# Shaping a nanobody against a phosphopantetheine-binding protein

The starting design is a nanobody (VHH) that rests all three CDR loops on a helix and the adjoining loop region of its target, a phosphopantetheine-binding protein from Verrucomicrobiae. Every structure and outcome here is computed, with nothing measured.

Target: MTQSLSEVEAVVRPHLKLLSPEDTLTPEQSLGEAGLDSMASIDLLLDLEERFGVTIDDDNLTENSFATLAEIQNLIELSR

Starting design: QVQLQESGGGLVQPGGSLRLSCAASGRTAGVYTMGWFRQAPGKGREFVASISWRSGRTDYTDSVKGRFTISRDNAKNTMYLQMNNLKPEDTATYYCARALPFYNIRDESNIDHWGQGTQVTVSS

Predicted complex (target, then binder):
Amino acid sequence: MTQSLSEVEAVVRPHLKLLSPEDTLTPEQSLGEAGLDSMASIDLLLDLEERFGVTIDDDNLTENSFATLAEIQNLIELSR
Amino acid sequence: QVQLQESGGGLVQPGGSLRLSCAASGRTAGVYTMGWFRQAPGKGREFVASISWRSGRTDYTDSVKGRFTISRDNAKNTMYLQMNNLKPEDTATYYCARALPFYNIRDESNIDHWGQGTQVTVSS
């Protein structure tokens, strides 16, 4: 089952320290510029696994895996 | 928050064996490529071995291949280095290290946490 971007966003948003609650987050928007750093990305990875019931393999990770909501959605699909 | 705790070092004769352990703590402890570096007196710190987070893929520097075996127990968040057929040139302080999964751990600049080190001395 493909996860919706709204479900992905709900898990991702708490990790974005520079994004206001009223800001729109587009699928291609840089999460790094929204405040997602490398350490937060590891916490996010665990949150994604727990929320979506997937196991993310380190072979599917790249430095760009957490760049955008769309990349995270793809990572989840690869981990099904 | 993250702590890397090495143990198992000591003095051993050439040809002997030691097993090093590195225990990691914290929620994200298991979500890293883990590895060992070593530093001999008067030299730079050099990569020894690594093991990836989930795939378990191992990597070794050439001088230890066939003699050292890296492993990890994800239930205990502990990494091991079994060192066999030890030589005087293996004498060093050995450091547990971790890197993000998508970074090359061989590059020391990618290490975000180091242990305090454990001494291995190989001497007759």
């Amino acid at each position: 089952m493909t996860q919706s971007l709204s479900e992905v966003e709900a898990v991702v948003r708490p990790h974005l320290k520079l994004l206001s609650p009223e800001d729109t987050l587009t699928p291609e928007q840089s999460l790094g510029e929204a405040g997602l750093d490398s350490m937060a990305s590891i916490d996010l990875l665990l949150d994604l696994e727990e929320r979506f019931g997937v196991t993310i393999d380190d072979d599917n990770l790249t430095e760009n895996s957490f760049a955008t909501l769309a990349e995270i959605q793809n990572l989840i699909e690869l981990s099904r | 928050q993250v702590q890397l705790q090495e143990s198992g070092g000591g003095l051993v004769q050439p040809g002997g064996s030691l097993r090093l352990s590195c225990a990691a703590s914290g929620r994200t402890a298991g979500v890293y490529t883990m590895g060992w570096f070593r530093q001999a007196p008067g030299k730079g710190r050099e990569f020894v071995a690594s093991i990836s987070w989930r795939s378990g893929r191992t990597d070794y520097t050439d001088s230890v291949k066939g003699r050292f075996t890296i492993s990890r127990d994800n239930a205990k968040n502990t990494m091991y280095l079994q060192m066999n057929n030890l030589k005087p040139e293996d004498t060093a302080t050995y450091y547990c290290a971790r890197a993000l999964p998508f970074y090359n751990i061989r590059d020391e600049s990618n290490i975000d946490h180091w242990g305090q080190g454990t001494q291995v001395t190989v001497s007759s």

Numbering runs sequentially along each chain, without an antibody scheme.

The binder's T28, V31 and Y32 (CDR1) and L100 and P101 (CDR3) gather around target I42, with T28 and V31 also covering target L46. Binder W53 lies against target L45, D58 and L61, and binder F102 against target L61 and E63. Acidic residues border this hydrophobic patch. Binder R27 forms salt bridges with target D43 and D47, binder R54 with target E49, and binder R57 with target D59, while the binder's S52 and S55 hydrogen-bond to target D58.

## Trial 1

R54->N/D112->R gives a large predicted loss against the starting design, which remains the incumbent. Binder R54 pairs with target E49 and hydrogen-bonds to the backbone of target I56, whereas binder D112 only grazes target M39. The variant cannot be placed reliably, so its contacts are unknown. A short, neutral asparagine probably cannot stand in for arginine, though the charge reversal at 112 may also matter.

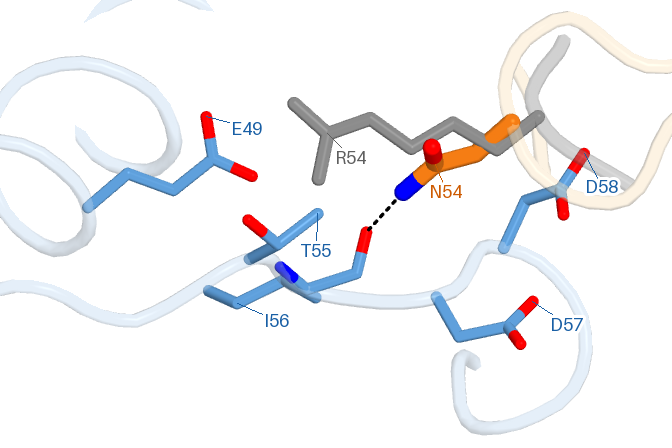
Binder R54->N near target E49, I56 and D58, with the old side chain gray, the new one orange and target residues blue. Throughout, dashed lines are the polar contacts of just the one model drawn; the text goes by what most predictions agree on, which may be fewer bonds.

## Trial 2

With T28->G/R54->Y, predicted binding is weaker. Glycine removes the binder side chain that lies on target I42 and L46, and tyrosine has no positive charge to offer target E49. Either could account for the loss, but the new complex is too uncertain to tell.

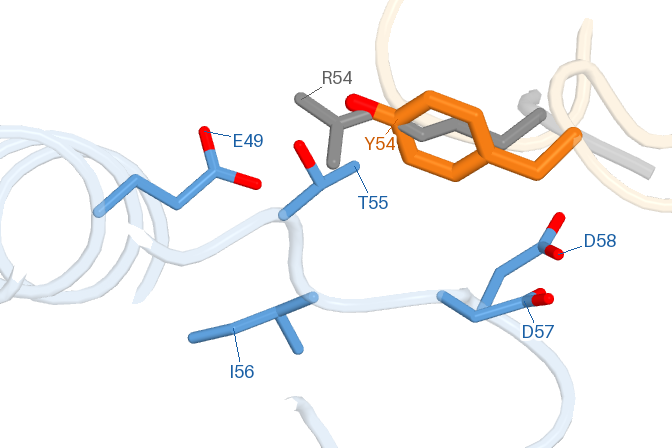
Binder R54->Y beside target E49, T55, I56 and D58.

## Trial 3

T28->V/P101->G makes a much poorer predicted binder. Valine is about the size of threonine, whereas glycine removes the proline ring that touches target I42 and L61. No dependable placement emerges; lost packing and a floppier CDR3 are plausible causes, although the two replacements are not separated.

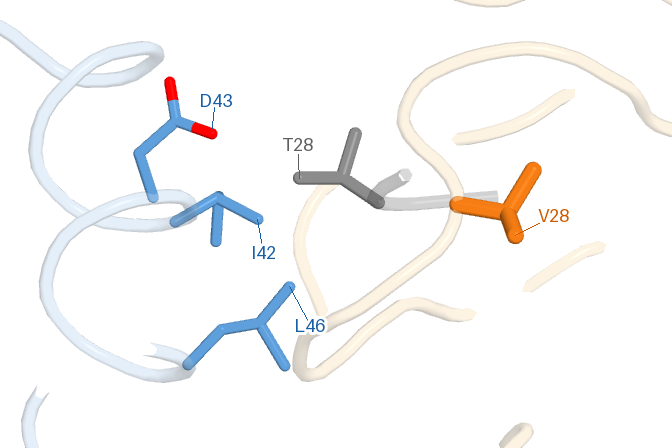
Binder T28->V, superimposed on the incumbent's pose, with target I42, D43 and L46.

## Trial 4

After R57->K/L100->A, the modelled interaction gets much weaker. Lysine keeps the charge that binder R57 presents to target D59, while alanine has far less surface than leucine to lay against target I42. That makes position 100 the likelier culprit, though the variant's contacts are unresolved.

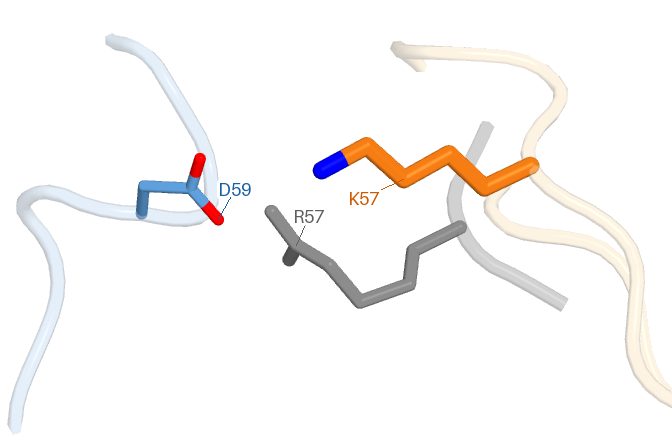
Binder R57->K next to target D59.

## Trial 5

S52->Y/S55->A brings a large predicted loss. Both binder serines hydrogen-bond to target D58 in the incumbent. Alanine lacks the hydroxyl, and a rigid tyrosine ring may fit poorly beside that aspartate. This is inference from chemistry, since the variant has no trustworthy docking position.

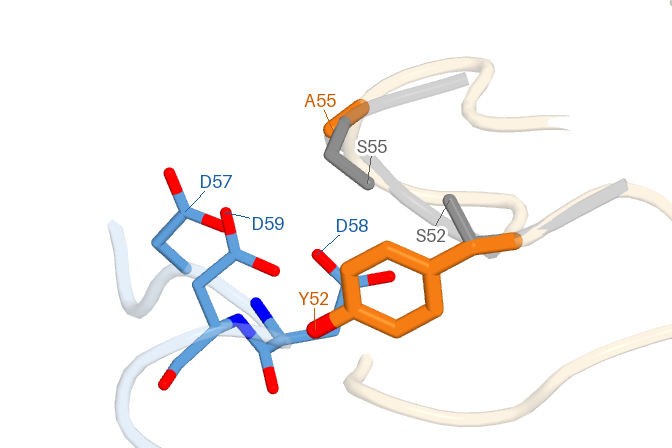
Binder S52->Y/S55->A, overlaid on the incumbent's pose, with target D57, D58 and D59.

## Trial 6

The T28->F/R57->I variant is a poorer predicted binder. It puts a large nonpolar ring where binder T28 meets target I42 and L46, and a hydrocarbon where binder R57 meets target D59. Its position on the target is doubtful, but neither new side chain can hydrogen-bond, which may be a drawback along an acidic border.

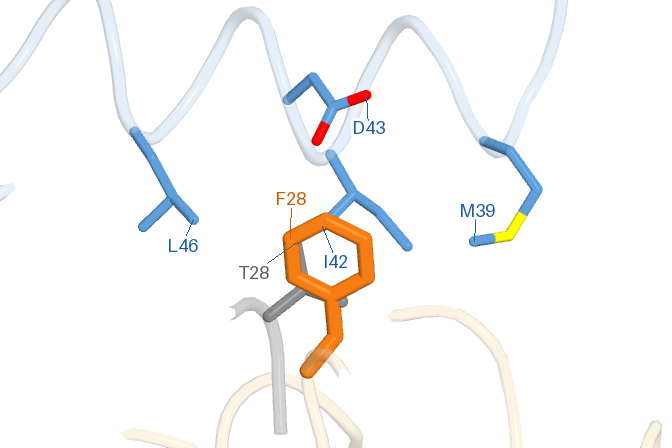
Binder T28->F among target M39, I42, D43 and L46.

## Trial 7

Predicted binding is much weaker with A29->F/V31->A/W53->M. Binder A29 has no lasting target contact. Alanine at 31 offers less to target I42 and L46, and methionine at 53 replaces the ring lying on target L45 and L61. Thinner packing may contribute, but without a reliable model no single replacement can be blamed.

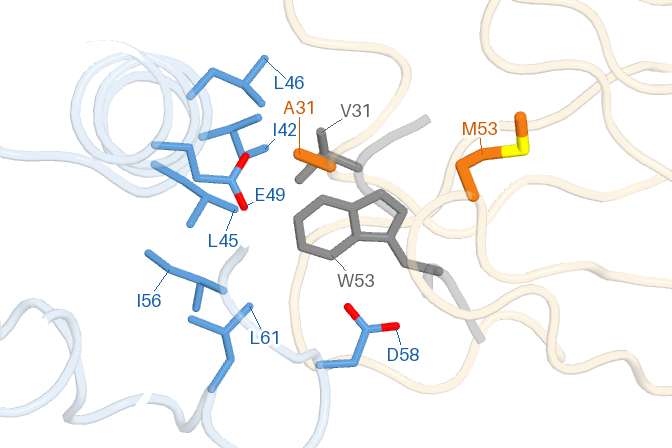
Binder V31->A/W53->M with target I42, L45, L46, D58 and L61.

## Trial 8

T28->I/D112->G produces a large predicted loss. Isoleucine looks compatible with target I42 and L46, which binder T28 touches, and binder D112 hardly reaches target M39. The old contacts do not explain this result, and the new ones cannot be assigned.

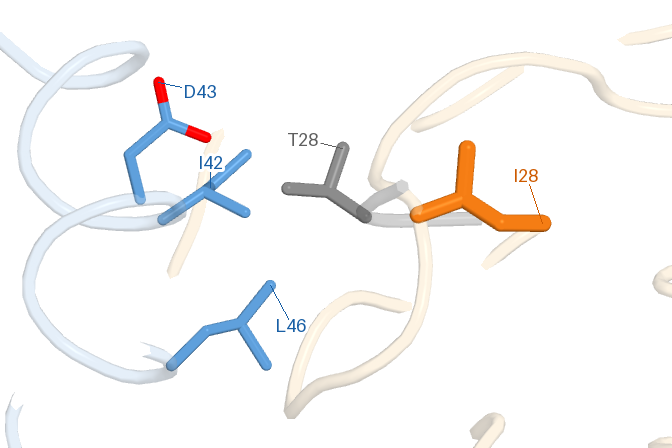
Binder T28->I near target I42, D43 and L46.

## Trial 9

Y32->D/F102->I weakens the modelled interaction. The binder gives up aromatic rings on target I42 and on target L61 and E63, and its placement becomes uncertain. Reduced packing is a reasonable explanation, and the added aspartate may also be repelled by this acidic target.

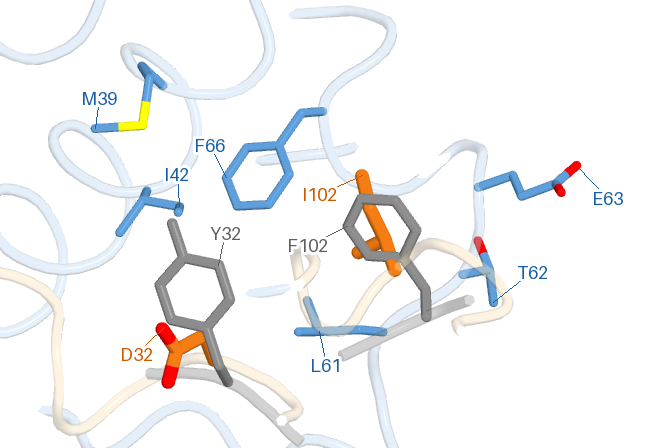
Binder Y32->D/F102->I with target I42, L61, E63 and F66.

## Trial 10

R54->P/F102->L yields a far poorer predicted binder. Proline has neither the charge that binder R54 offers target E49 nor a backbone NH to donate to target D58. Leucine stays hydrophobic but presents a smaller face to target L61. Both may hurt, though no convincing complex is available to check.

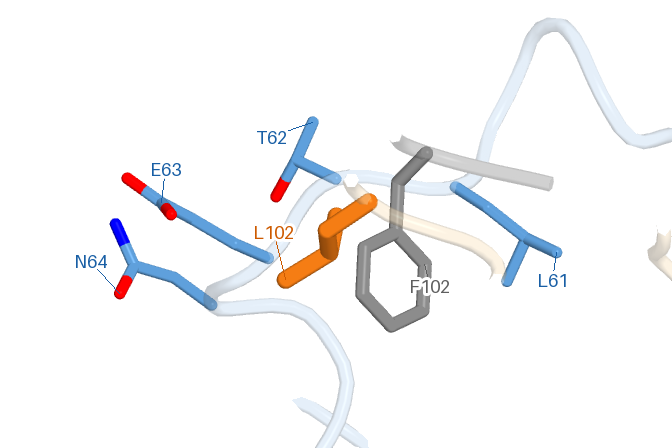
Binder F102->L, placed on the incumbent's pose, with target L61, T62 and E63.

## Trial 11

For R54->Y/L100->Q/F102->H, predicted binding is far weaker. The binder again loses its positive partner for target E49, while the CDR3 side chains on target I42 and L61 become more polar. The geometry is unsettled, but burying polar groups on that hydrophobic patch is probably costly.

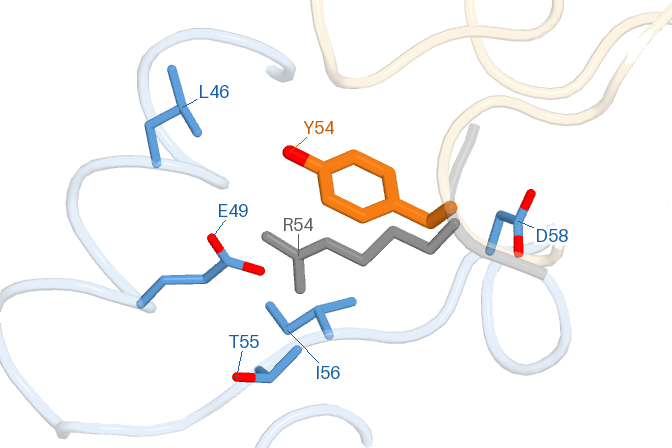
Binder R54->Y, superimposed on the incumbent's pose, with target E49, I56 and D58.

## Trial 12

T28->L/Y32->S/D112->L leads to a large predicted loss. Binder T28 and Y32 both touch target I42, and serine is unlikely to cover it as tyrosine does. Any packing the leucines might add near target L46 or M39 does not appear to compensate, though the variant cannot be positioned with confidence.

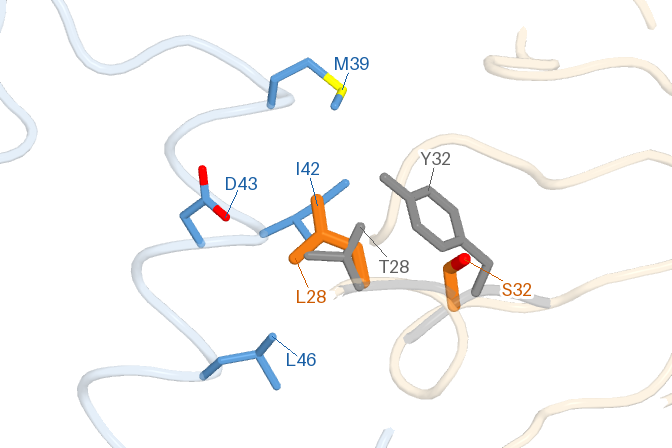
Binder T28->L/Y32->S around target M39, I42, D43 and L46.

## Trial 13

T28->H/S52->K/R54->K gives a large predicted gain and becomes the incumbent. Binder H28 keeps threonine's packing on target I42 and L46 and adds a hydrogen bond to target D43. Binder K52 trades serine's hydrogen bond to target D58 for packing against it and a salt bridge with target D59. Binder K54 retains the salt bridge with target E49 and the backbone hydrogen bond to target D58.

Elsewhere, binder F102 gains contact with target S41 and a backbone-to-backbone hydrogen bond with target E63. Binder R27 and V31 leave target L46, and R27 loses its salt bridge with target D47. Better pairing with the acidic border probably drives the gain, but the three replacements share the credit.

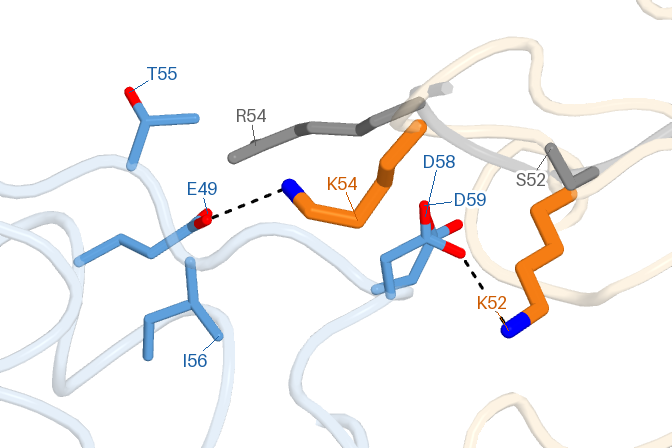
Binder S52->K/R54->K with target E49, D58 and D59.

## Trial 14

H28->Y/R57->N makes the modelled interaction much weaker than the new incumbent's. Binder Y28 still touches target I42 and L46 and hydrogen-bonds to target D43, now also lying against it. Binder N57 exchanges a salt bridge with target D59 for a hydrogen bond. The larger ring may fit less well, but these similar contacts do not explain so large a loss.

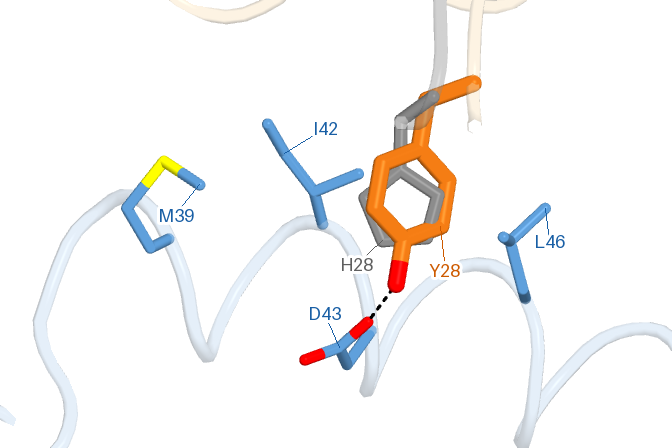
Binder H28->Y beside target M39, I42, D43 and L46.

## Trial 15

With W53->L/L100->F, predicted binding is stronger, and both replacements are carried forward. Binder F100 keeps leucine's contacts with target S38 and I42 and extends to target M39, suggesting that a broad ring covers this helix better. In the outgoing incumbent, binder W53 makes only a backbone hydrogen bond to target D58, so its ring may be dispensable; L53 just brushes that aspartate. Binder V31 also regains target L46, and binder Y103 gains a hydrogen bond to target S38. Neither replacement is tested alone.

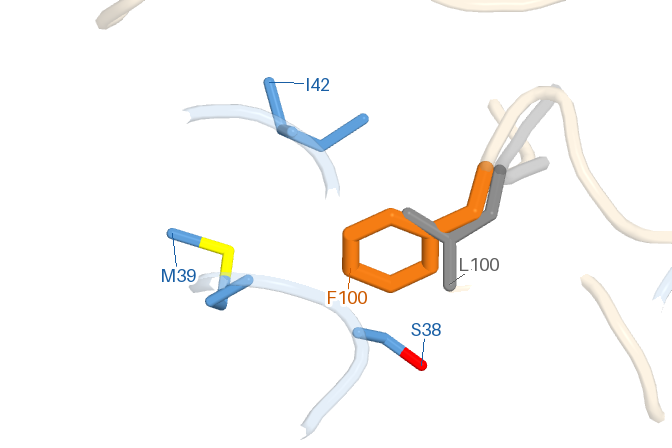
Binder L100->F with target S38, M39 and I42.

## Trial 16

A29->F/R57->S is a better predicted binder and takes over as incumbent. Binder S57 hydrogen-bonds to target D59 in place of arginine's salt bridge and packing. Because binder K52 already pairs with that aspartate, a second positive charge may be unnecessary. Binder position 29 has no persistent target contact before or after, so the contacts leave the source of the gain unclear.

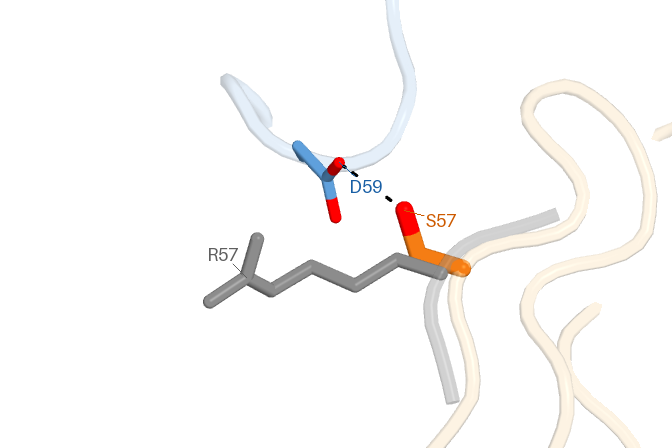
Binder R57->S next to target D59.

## Trial 17

R27->G/V31->I/S55->N causes a large predicted loss, and the incumbent stays. Neither arginine nor glycine at binder position 27 holds a steady contact here. Binder I31 keeps target I42 but shifts from target L46 to L45. Binder N55 hydrogen-bonds to target D57 and D59, giving up serine's side-chain bond to target D58. Binder H28 also loses its hydrogen bond to target D43, and binder K52 its packing on target D59. The larger side chains may nudge both loops out of register, and glycine may loosen CDR1.

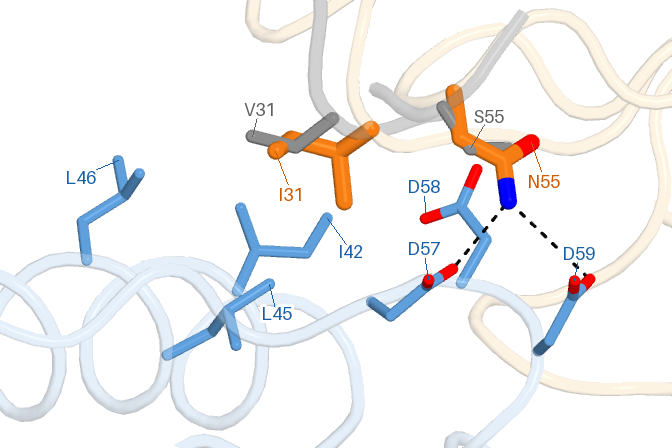
Binder V31->I/S55->N with target I42, L45, L46, D57, D58 and D59.

## What this target wants from a binder

The best design is the incumbent from trial 16, carrying T28->H/A29->F/S52->K/W53->L/R54->K/R57->S/L100->F. Its predicted binding is much stronger than the starting design's, and its interface is modelled with confidence.

Final design: QVQLQESGGGLVQPGGSLRLSCAASGRHFGVYTMGWFRQAPGKGREFVASIKLKSGSTDYTDSVKGRFTISRDNAKNTMYLQMNNLKPEDTATYYCARAFPFYNIRDESNIDHWGQGTQVTVSS

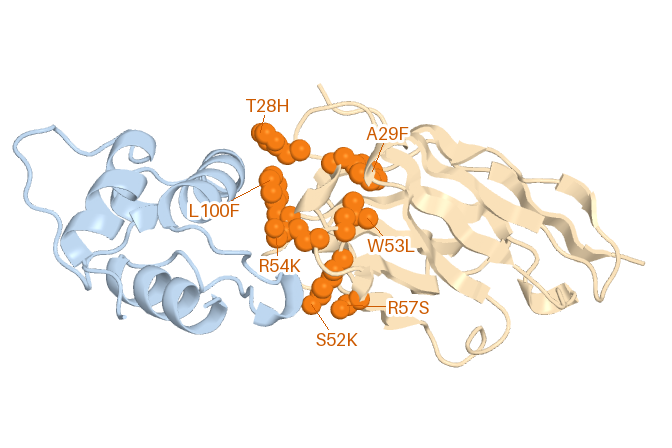
The whole final complex, with the target pale blue, the binder pale orange and side chains that differ from the start as orange spheres.

The predictions favor hydrophobic cover for the target's M39, I42, L46 and L61. The binder supplies it with a compact V31, the ring of P101, and aromatic side chains at 32, 100 and 102. At the edge of the patch, binder H28 combines packing with a hydrogen bond to target D43.

Along the acidic border, they favor lysines at binder positions 52 and 54, reaching target D59 and E49, and small hydroxyl side chains at binder positions 55 and 57, bonding to target D58 and D59.

They argue against removing the binder's positive charge at 54, shrinking the side chains at 31, 32 and 100 to 102, replacing S55, or putting a purely nonpolar residue or tyrosine at 28. Since every trial changes several residues, each of these preferences is an inference from combinations.